# Mutations in an antibody Fv against nucleoid-associated protein KDA58_15590

A proline on a strand of the target offers a small nonpolar surface within a site rich in charged and polar side chains. The target is nucleoid-associated protein KDA58_15590 from a Planctomycetaceae bacterium, possibly a single domain of it. All structures and binding effects described here are computed, and none is measured.

Target sequence: MFQGLAQMAKLLSNPQEIQNQAQQMKSRLADMRLPGDAAEGRVQVEASGDHRILSISIDEQLLQEGPEIVQGHVLSACNAALERARSAAAQELSQLTSGLGLPGLDKFLG

Starting Fv: VH: QVQLQESGPGLVAPSQSLSITCTVSGFSLTSHDVNWVRQPPGKGLEWLGMINKHGDTFYNSALKSRLSISKDNSKSQVFLKMNSLHTDDTARYYCARQIVTALSYWGQGTTLTVSS VL: DIVLTQSPASLSASVGETVTITCRASGNMYAFGAWYQQKQGKSPQLLVYYNDNLKDGVPSRFSGSGSGTQYSLKINSLQPDDFGSYYCQHYDNGITTFGGGTKLEIK

The predicted pose of the binder on its target:
Amino acid sequence: MFQGLAQMAKLLSNPQEIQNQAQQMKSRLADMRLPGDAAEGRVQVEASGDHRILSISIDEQLLQEGPEIVQGHVLSACNAALERARSAAAQELSQLTSGLGLPGLDKFLG
Amino acid sequence: QVQLQESGPGLVAPSQSLSITCTVSGFSLTSHDVNWVRQPPGKGLEWLGMINKHGDTFYNSALKSRLSISKDNSKSQVFLKMNSLHTDDTARYYCARQIVTALSYWGQGTTLTVSS
Amino acid sequence: DIVLTQSPASLSASVGETVTITCRASGNMYAFGAWYQQKQGKSPQLLVYYNDNLKDGVPSRFSGSGSGTQYSLKINSLQPDDFGSYYCQHYDNGITTFGGGTKLEIK
């Protein structure tokens, strides 16, 4: 209880540190490569921590199974990658608030 | 069916160089990444490096100065080269195919002994 | 580079027991953890990837869990075939790191 108020006061007294840490987090999120796959790795997707699909790779042999099957696997792999990207971003926010000496503040800011 | 098979010299003298070949079947080297891992007798697994589907290479930072990984996509072969061998390099050497972030298929490994 | 600390280094247990092996990382692991089993004289075999996804063919008595800097492998109702060595693994942008291993021995 008292930690939350003291942490808020500390946060408000150091605006340059907050800005620097937020920029570092934004850069780390953009550099992340979060995976998703389907068909035992025959479709592989990478997403960034800021929720961009960065690459889609499809095994050439899978293409022979037809467009409906391929589309289903691509959809599944993309959604798995984006879900992991969301989880990774949440973990970065939690780490940022702990690094500022503000454990628990991530739930307050969210 | 995915298979990986390592072949190497078996016995090499110190200060010489090692060359091990991983021959793969059941998948294309242009679609999957291949890793090298070694295991000294009675010890744990040590990652050596990886060559990705695009031909980019990544190495264990402690061994990077002595390692070279390359491949020939048309022959389905991946190559591990290691210079300046020490007796501490005695180990079983594996190649393994990566599924995204994990090593899903492993060869049986080949033993290298570094001895005078 | 991420440093992985795997514990315990060795573990004795009886058939039918439940055991847990833990891997702790020096930094956030996100979804990049994996677990391997190695029986004596054999190649390692993938059990779990993405922290908690079982590879096809792995019995459901194996389970992975964890987030942040720690993840675990749990083996329910140990079978005789489960004894051997276990390794955790982390992956980060092309770099793979293994834990030091856990020998699981019959009591």

Numbering is sequential along each chain, and binder residues are labelled heavy or light. At the start, the proline, target P35, meets heavy V100, heavy T101, light F32 and light Y50, while CDR-L1 also reaches the helix carrying target R84, A88, Q91 and E92. Each design is made from and compared with the reference, the best sequence so far, initially the starting Fv.

1. Heavy K53->L + light A31->G scores below the reference. Heavy K53 in CDR-H2 grazes target Q44 and S57, and light A31 in CDR-L1 rests against target R84. The mutations remove a charged hydrogen-bond donor and a methyl group. Either may matter, but the new complex cannot be modelled reliably.

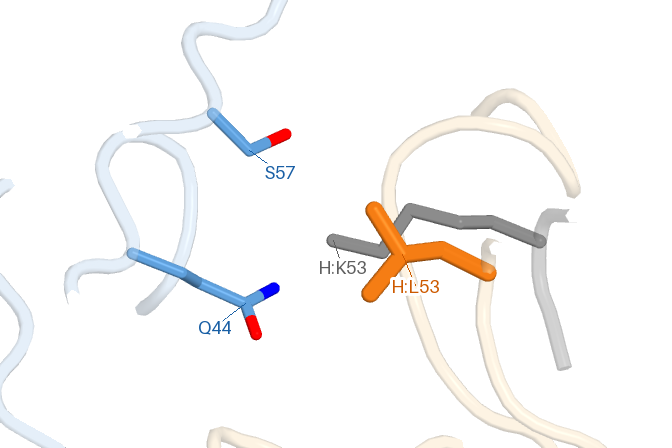
Heavy K53->L near target Q44 and S57, with the old side chain gray, the new one orange and target residues blue. These views use one predicted model apiece and draw its polar contacts as dashes; a bond that most other predictions lack is treated as absent in the text.

2. Heavy I99->K + light D56->R is predicted to bind worse. Heavy I99 in CDR-H3 lies against target E40, and light D56 in CDR-L2 places a like charge near that glutamate. Positive side chains might seem complementary, but the binding geometry becomes uncertain, and charge pairing does not explain the result.

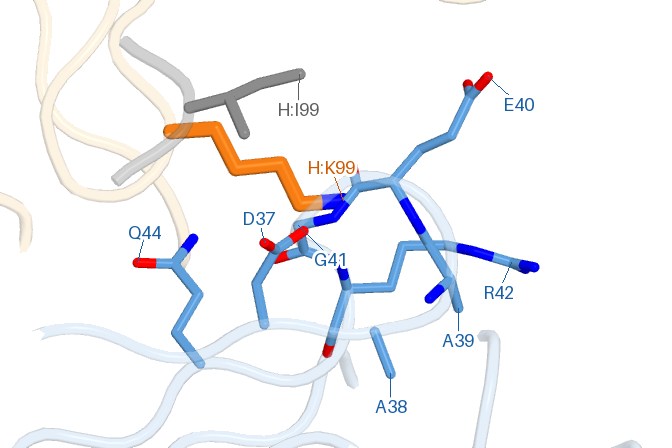
Heavy I99->K laid onto the earlier design's pose, near target D37, E40 and R42.

3. Light Y30->L + light Y50->F scores far below the reference. Light Y30 in CDR-L1 covers target M32, A88 and Q91 and hydrogen-bonds to E92. Light Y50 in CDR-L2 contacts target P35 and R84 and hydrogen-bonds to D37. Neither replacement has a hydroxyl to offer a carboxylate, a plausible cost, although no dependable structure emerges.

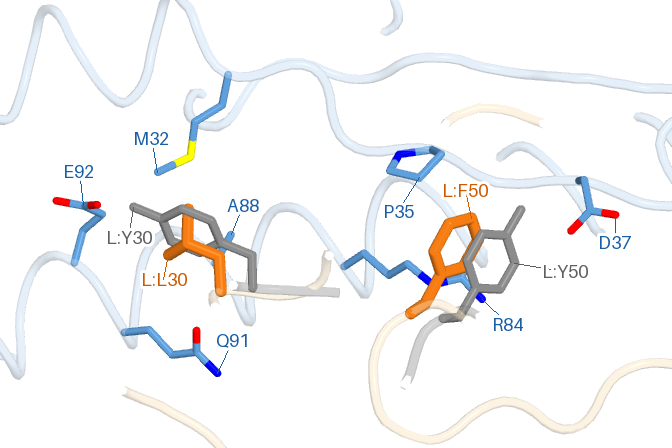
Light Y30->L + light Y50->F with target M32, P35, D37, R84 and E92.

4. Light Y30->L + light Y49->T scores about level with the reference and is not retained. The leucine only skims target M32, L34 and A88 and loses the bond to E92, while light framework position 49 gives up a faint contact with target D37. Heavy S31 replaces heavy H32 in bonding to target D59. Light Y30 thus appears replaceable, at least in this pairing.

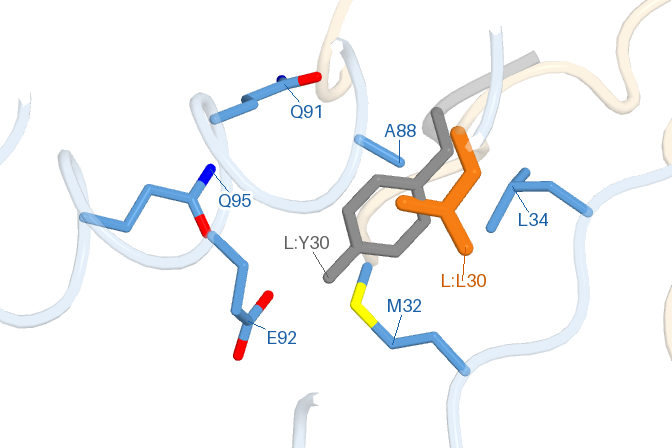
Light Y30->L beside target M32, L34, A88 and E92.

5. Light Y30->M + light Y50->N is inferior by the score. Both aromatic rings are gone, and asparagine is probably too short to bond to target D37 while covering R84. The placement of this Fv is uncertain, and the two effects cannot be separated.

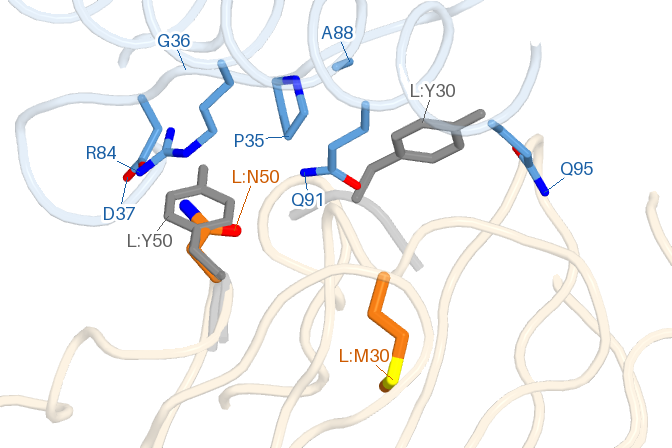
Light Y30->M + light Y50->N laid onto the earlier design's pose, near target D37, R84 and Q91.

6. Heavy I99->V + light N53->E leaves the score essentially unchanged and is not carried forward. In CDR-L2, the glutamate turns a marginal contact with target R84 into a salt bridge. However, the smaller valine only brushes target D37, E40 and G41, and heavy H32 loses its bond to target D59. The gain and losses may cancel.

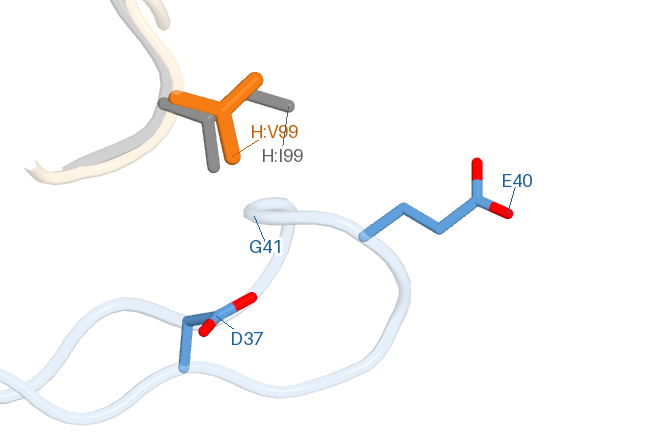
Heavy I99->V beside target D37, E40 and G41.

7. With heavy V100->L + light F32->E, predicted binding is worse. Heavy V100 in CDR-H3 fits against target P35, D37 and Q44, and light F32 in CDR-L1 covers target L34 and P35. Leucine may crowd the strand, or glutamate may be ill suited to this nonpolar patch; the model is too uncertain to say.

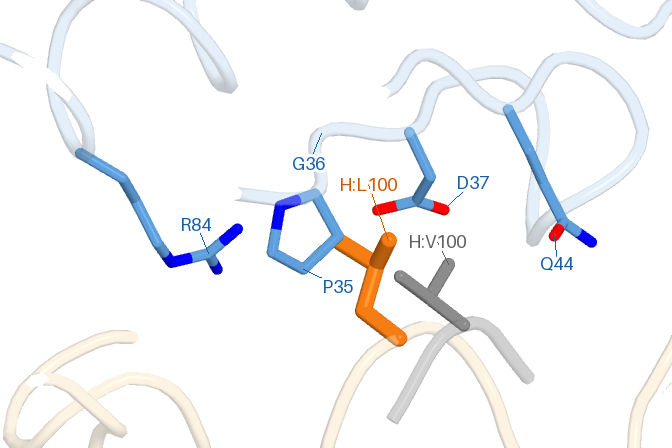
Heavy V100->L near target P35, D37 and Q44.

8. Light Y50->F alone scores below the reference. The ring is kept and only the hydroxyl is removed, yet the Fv no longer adopts a well-defined position. This suggests that the hydrogen bond to target D37 helps anchor it. The drop is smaller than in design 3, so light Y30 may matter more once this bond is absent.

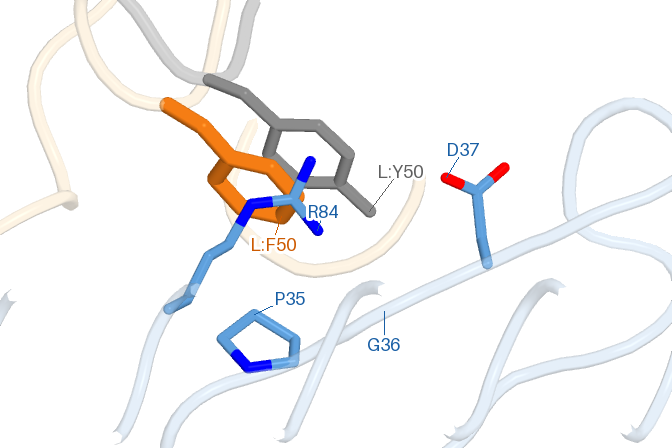
Light Y50->F with target P35, D37 and R84.

9. Light A31->N + light Y50->I is predicted to bind worse. Both original residues contact target R84. Isoleucine cannot hydrogen-bond to target D37, and asparagine adds polar bulk in place of a methyl group. The new contacts are unresolved, although losing the tyrosine could be explanation enough.

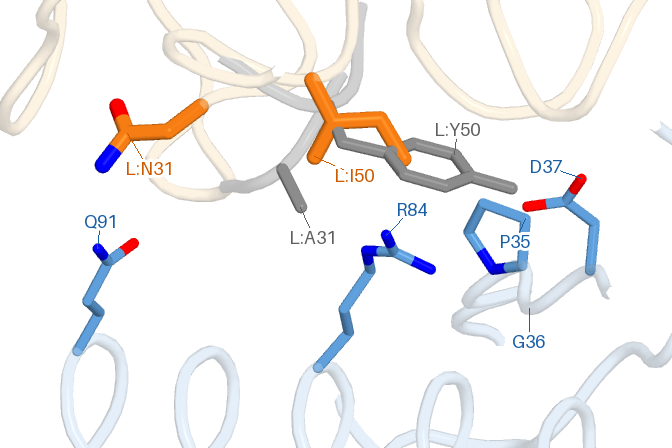
Light A31->N + light Y50->I near target D37, R84 and Q91.

10. Light A31->Y is inferior to the reference by the score. Alanine sits directly against target R84, and a large ring may not fit that close to the helix. Crowding remains an inference, since no reliable arrangement is obtained.

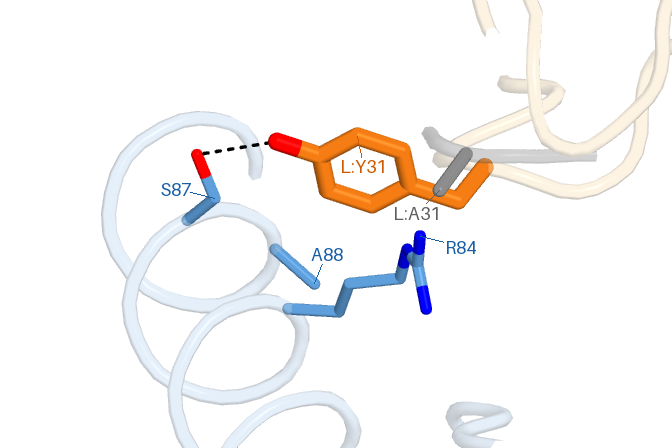
Light A31->Y beside target R84, S87 and A88.

11. Light N28->S + light Y50->F scores below the reference. Light N28 in CDR-L1 hydrogen-bonds to target Q91, which the shorter serine may not reach. The complex is poorly defined, as in design 8, and serine evidently does not make up for the missing hydroxyl at target D37.

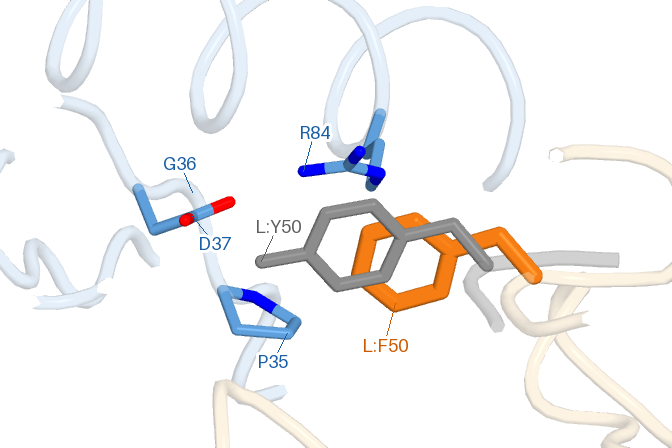
Light Y50->F near target P35, G36, D37 and R84.

12. For light Y50->Q, the prediction is worse binding. Glutamine can donate a hydrogen bond, but it lacks the rigid ring that lies against target P35 and R84, and its own contacts cannot be assigned. Together with design 8, this suggests that the site favors ring and hydroxyl together.

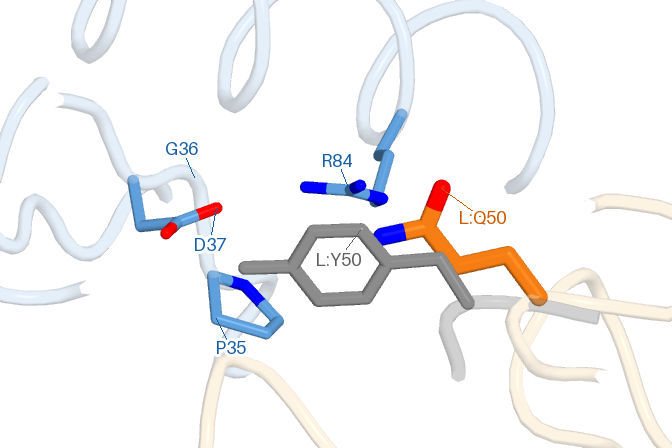
Light Y50->Q with target P35, D37 and R84.

13. Heavy V100->P scores above the reference and replaces it. Proline keeps the contacts of valine with target P35, D37 and Q44. Elsewhere, heavy H32 now meets target R42, and heavy K53 gains a hydrogen bond to target Q44. Because proline restricts its backbone, it may hold CDR-H3 in a shape that seats the neighboring loops more closely.

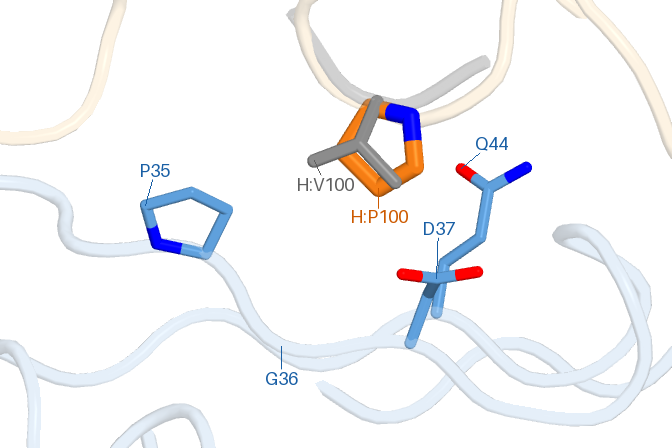
Heavy V100->P beside target P35, D37 and Q44.

14. Heavy P100->A is predicted to bind worse, so proline stays. Alanine reaches target P35 but no longer D37 or Q44. The gains of heavy H32 and K53 disappear, and heavy S31 loses its packing against target D59 while gaining a backbone hydrogen bond to target Q44. A methyl group seems to supply neither the surface nor the constraint of the ring.

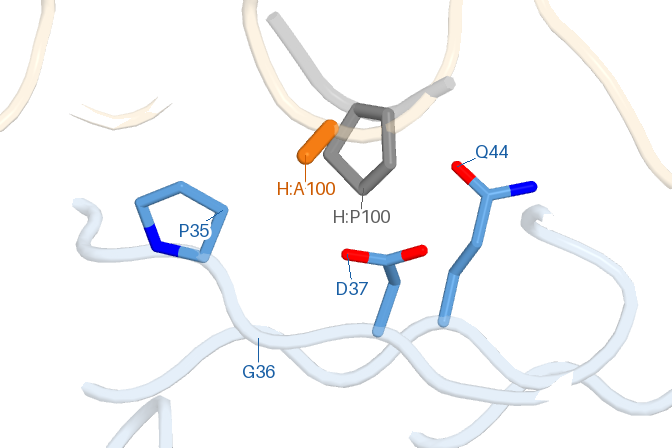
Heavy P100->A beside target P35, D37 and Q44.

15. Heavy H32->F + light N93->R is superior by the score and becomes the reference. In CDR-H1, phenylalanine lies against target G41 as well as R42. It cannot keep the histidine's hydrogen bond to target D59, but heavy S31 supplies one. In CDR-L3, the long arginine reaches target R33, where asparagine has no stable contact. Since both arginines are positive, any benefit there probably comes from packing. Neither mutation can be credited alone.

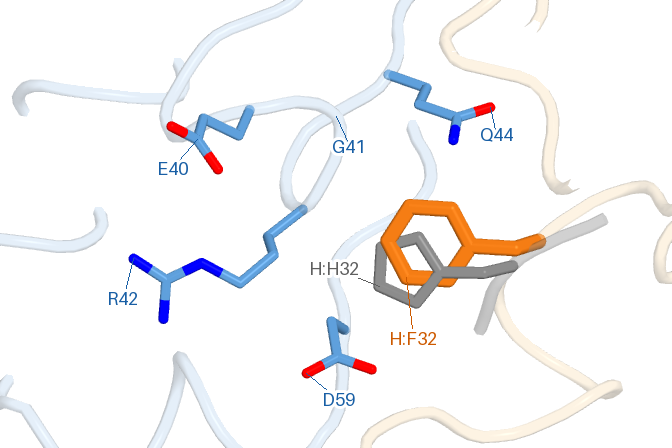
Heavy H32->F with target G41, R42 and D59.

16. Heavy I99->V + light F32->L is predicted to bind better and is carried forward as the reference. Both side chains shrink: valine only grazes target D37, E40 and G41, and leucine keeps target P35 but releases L34. Light N28 gains packing against target Q91 and hydrogen bonds to E92 and Q95. Packing is lost between heavy P100 and target Q44, light A31 and target R84, and light Y50 and target P35. Reduced bulk may let CDR-L1 settle along the helix. The valine also appears in the neutral design 6, but with another partner and background, so neither mutation is isolated.

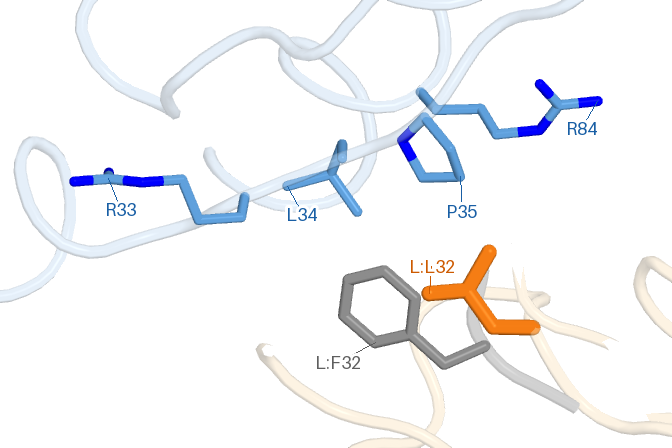
Light F32->L near target R33, L34 and P35.

17. Heavy D56->G + light R93->N scores below the reference. The restored asparagine makes only slight contact with target R33, and light Y30 loses its packing against target Q91. This fits a useful role for arginine. Heavy position 56 in CDR-H2 has no lasting target contact in either form, but glycine could contribute by loosening the loop.

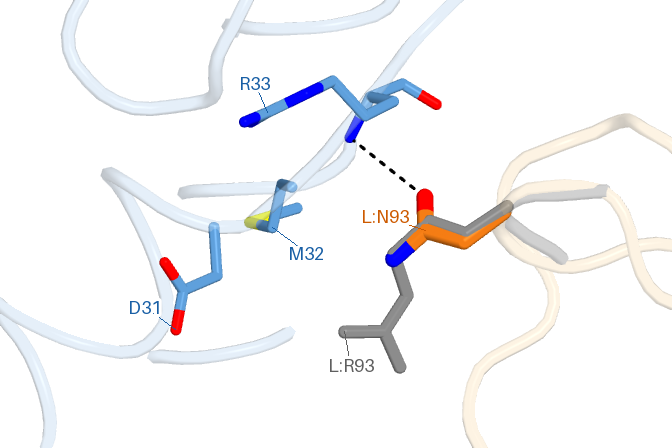
Light R93->N beside target D31, M32 and R33.

18. Heavy K53->L + light N28->H is inferior by the score. Leucine loses the lysine's hydrogen bond to target Q44 and only brushes S57. Histidine lies against and bonds to target Q95 but gives up the asparagine's bonds to Q91 and E92. A new backbone hydrogen bond between heavy S31 and target Q44 apparently fails to offset these polar losses.

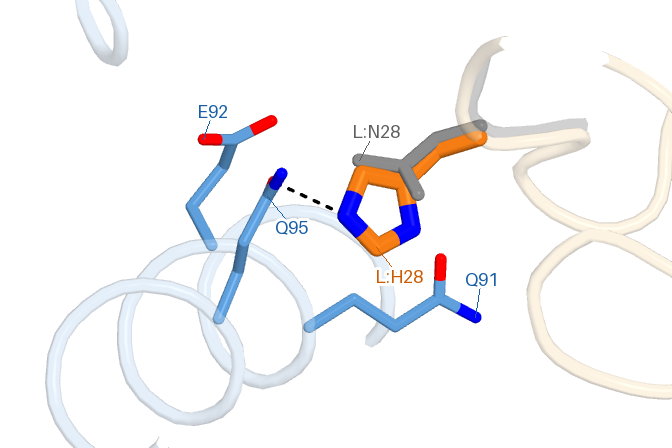
Light N28->H with target Q91, E92 and Q95.

The best overall is design 16, which carries heavy H32->F + heavy I99->V + heavy V100->P + light F32->L + light N93->R. It scores far above the starting Fv, and its interface is predicted with moderate confidence.

Final Fv: VH: QVQLQESGPGLVAPSQSLSITCTVSGFSLTSFDVNWVRQPPGKGLEWLGMINKHGDTFYNSALKSRLSISKDNSKSQVFLKMNSLHTDDTARYYCARQVPTALSYWGQGTTLTVSS VL: DIVLTQSPASLSASVGETVTITCRASGNMYALGAWYQQKQGKSPQLLVYYNDNLKDGVPSRFSGSGSGTQYSLKINSLQPDDFGSYYCQHYDRGITTFGGGTKLEIK

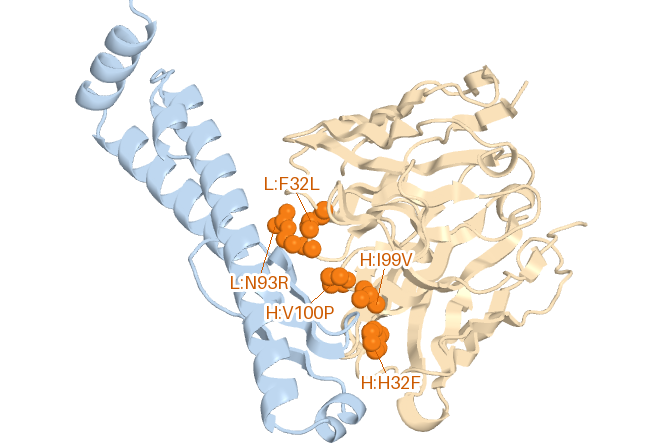
The whole final complex, with the target pale blue, the binder pale orange and side chains that differ from the start as orange spheres.

The predictions favor compact, largely nonpolar side chains around target P35: proline at heavy 100, the unchanged heavy T101, and leucine at light 32 in combination with valine at heavy 99. They also favor tyrosine at light 50, with its hydroxyl on target D37 and its ring against R84; every design that replaces it scores lower. Around this center they favor hydrogen bonds from light N28 to target Q91, E92 and Q95, from heavy K53 to target Q44, and from heavy S31 to target D59. Further packing comes from phenylalanine at heavy 32 over target G41 and R42, arginine at light 93 along target R33, and light Y30 against the helix, although leucine is tolerated there in one pairing.

The clearest changes to avoid are removing the light Y50 hydroxyl or ring, trimming heavy 100 to alanine, and placing a bulky ring at light 31. On the weaker evidence of paired mutations, the predictions also disfavor glutamate beside target P35 and positive charges at heavy 99 and light 56 together, despite the nearby acidic target E40.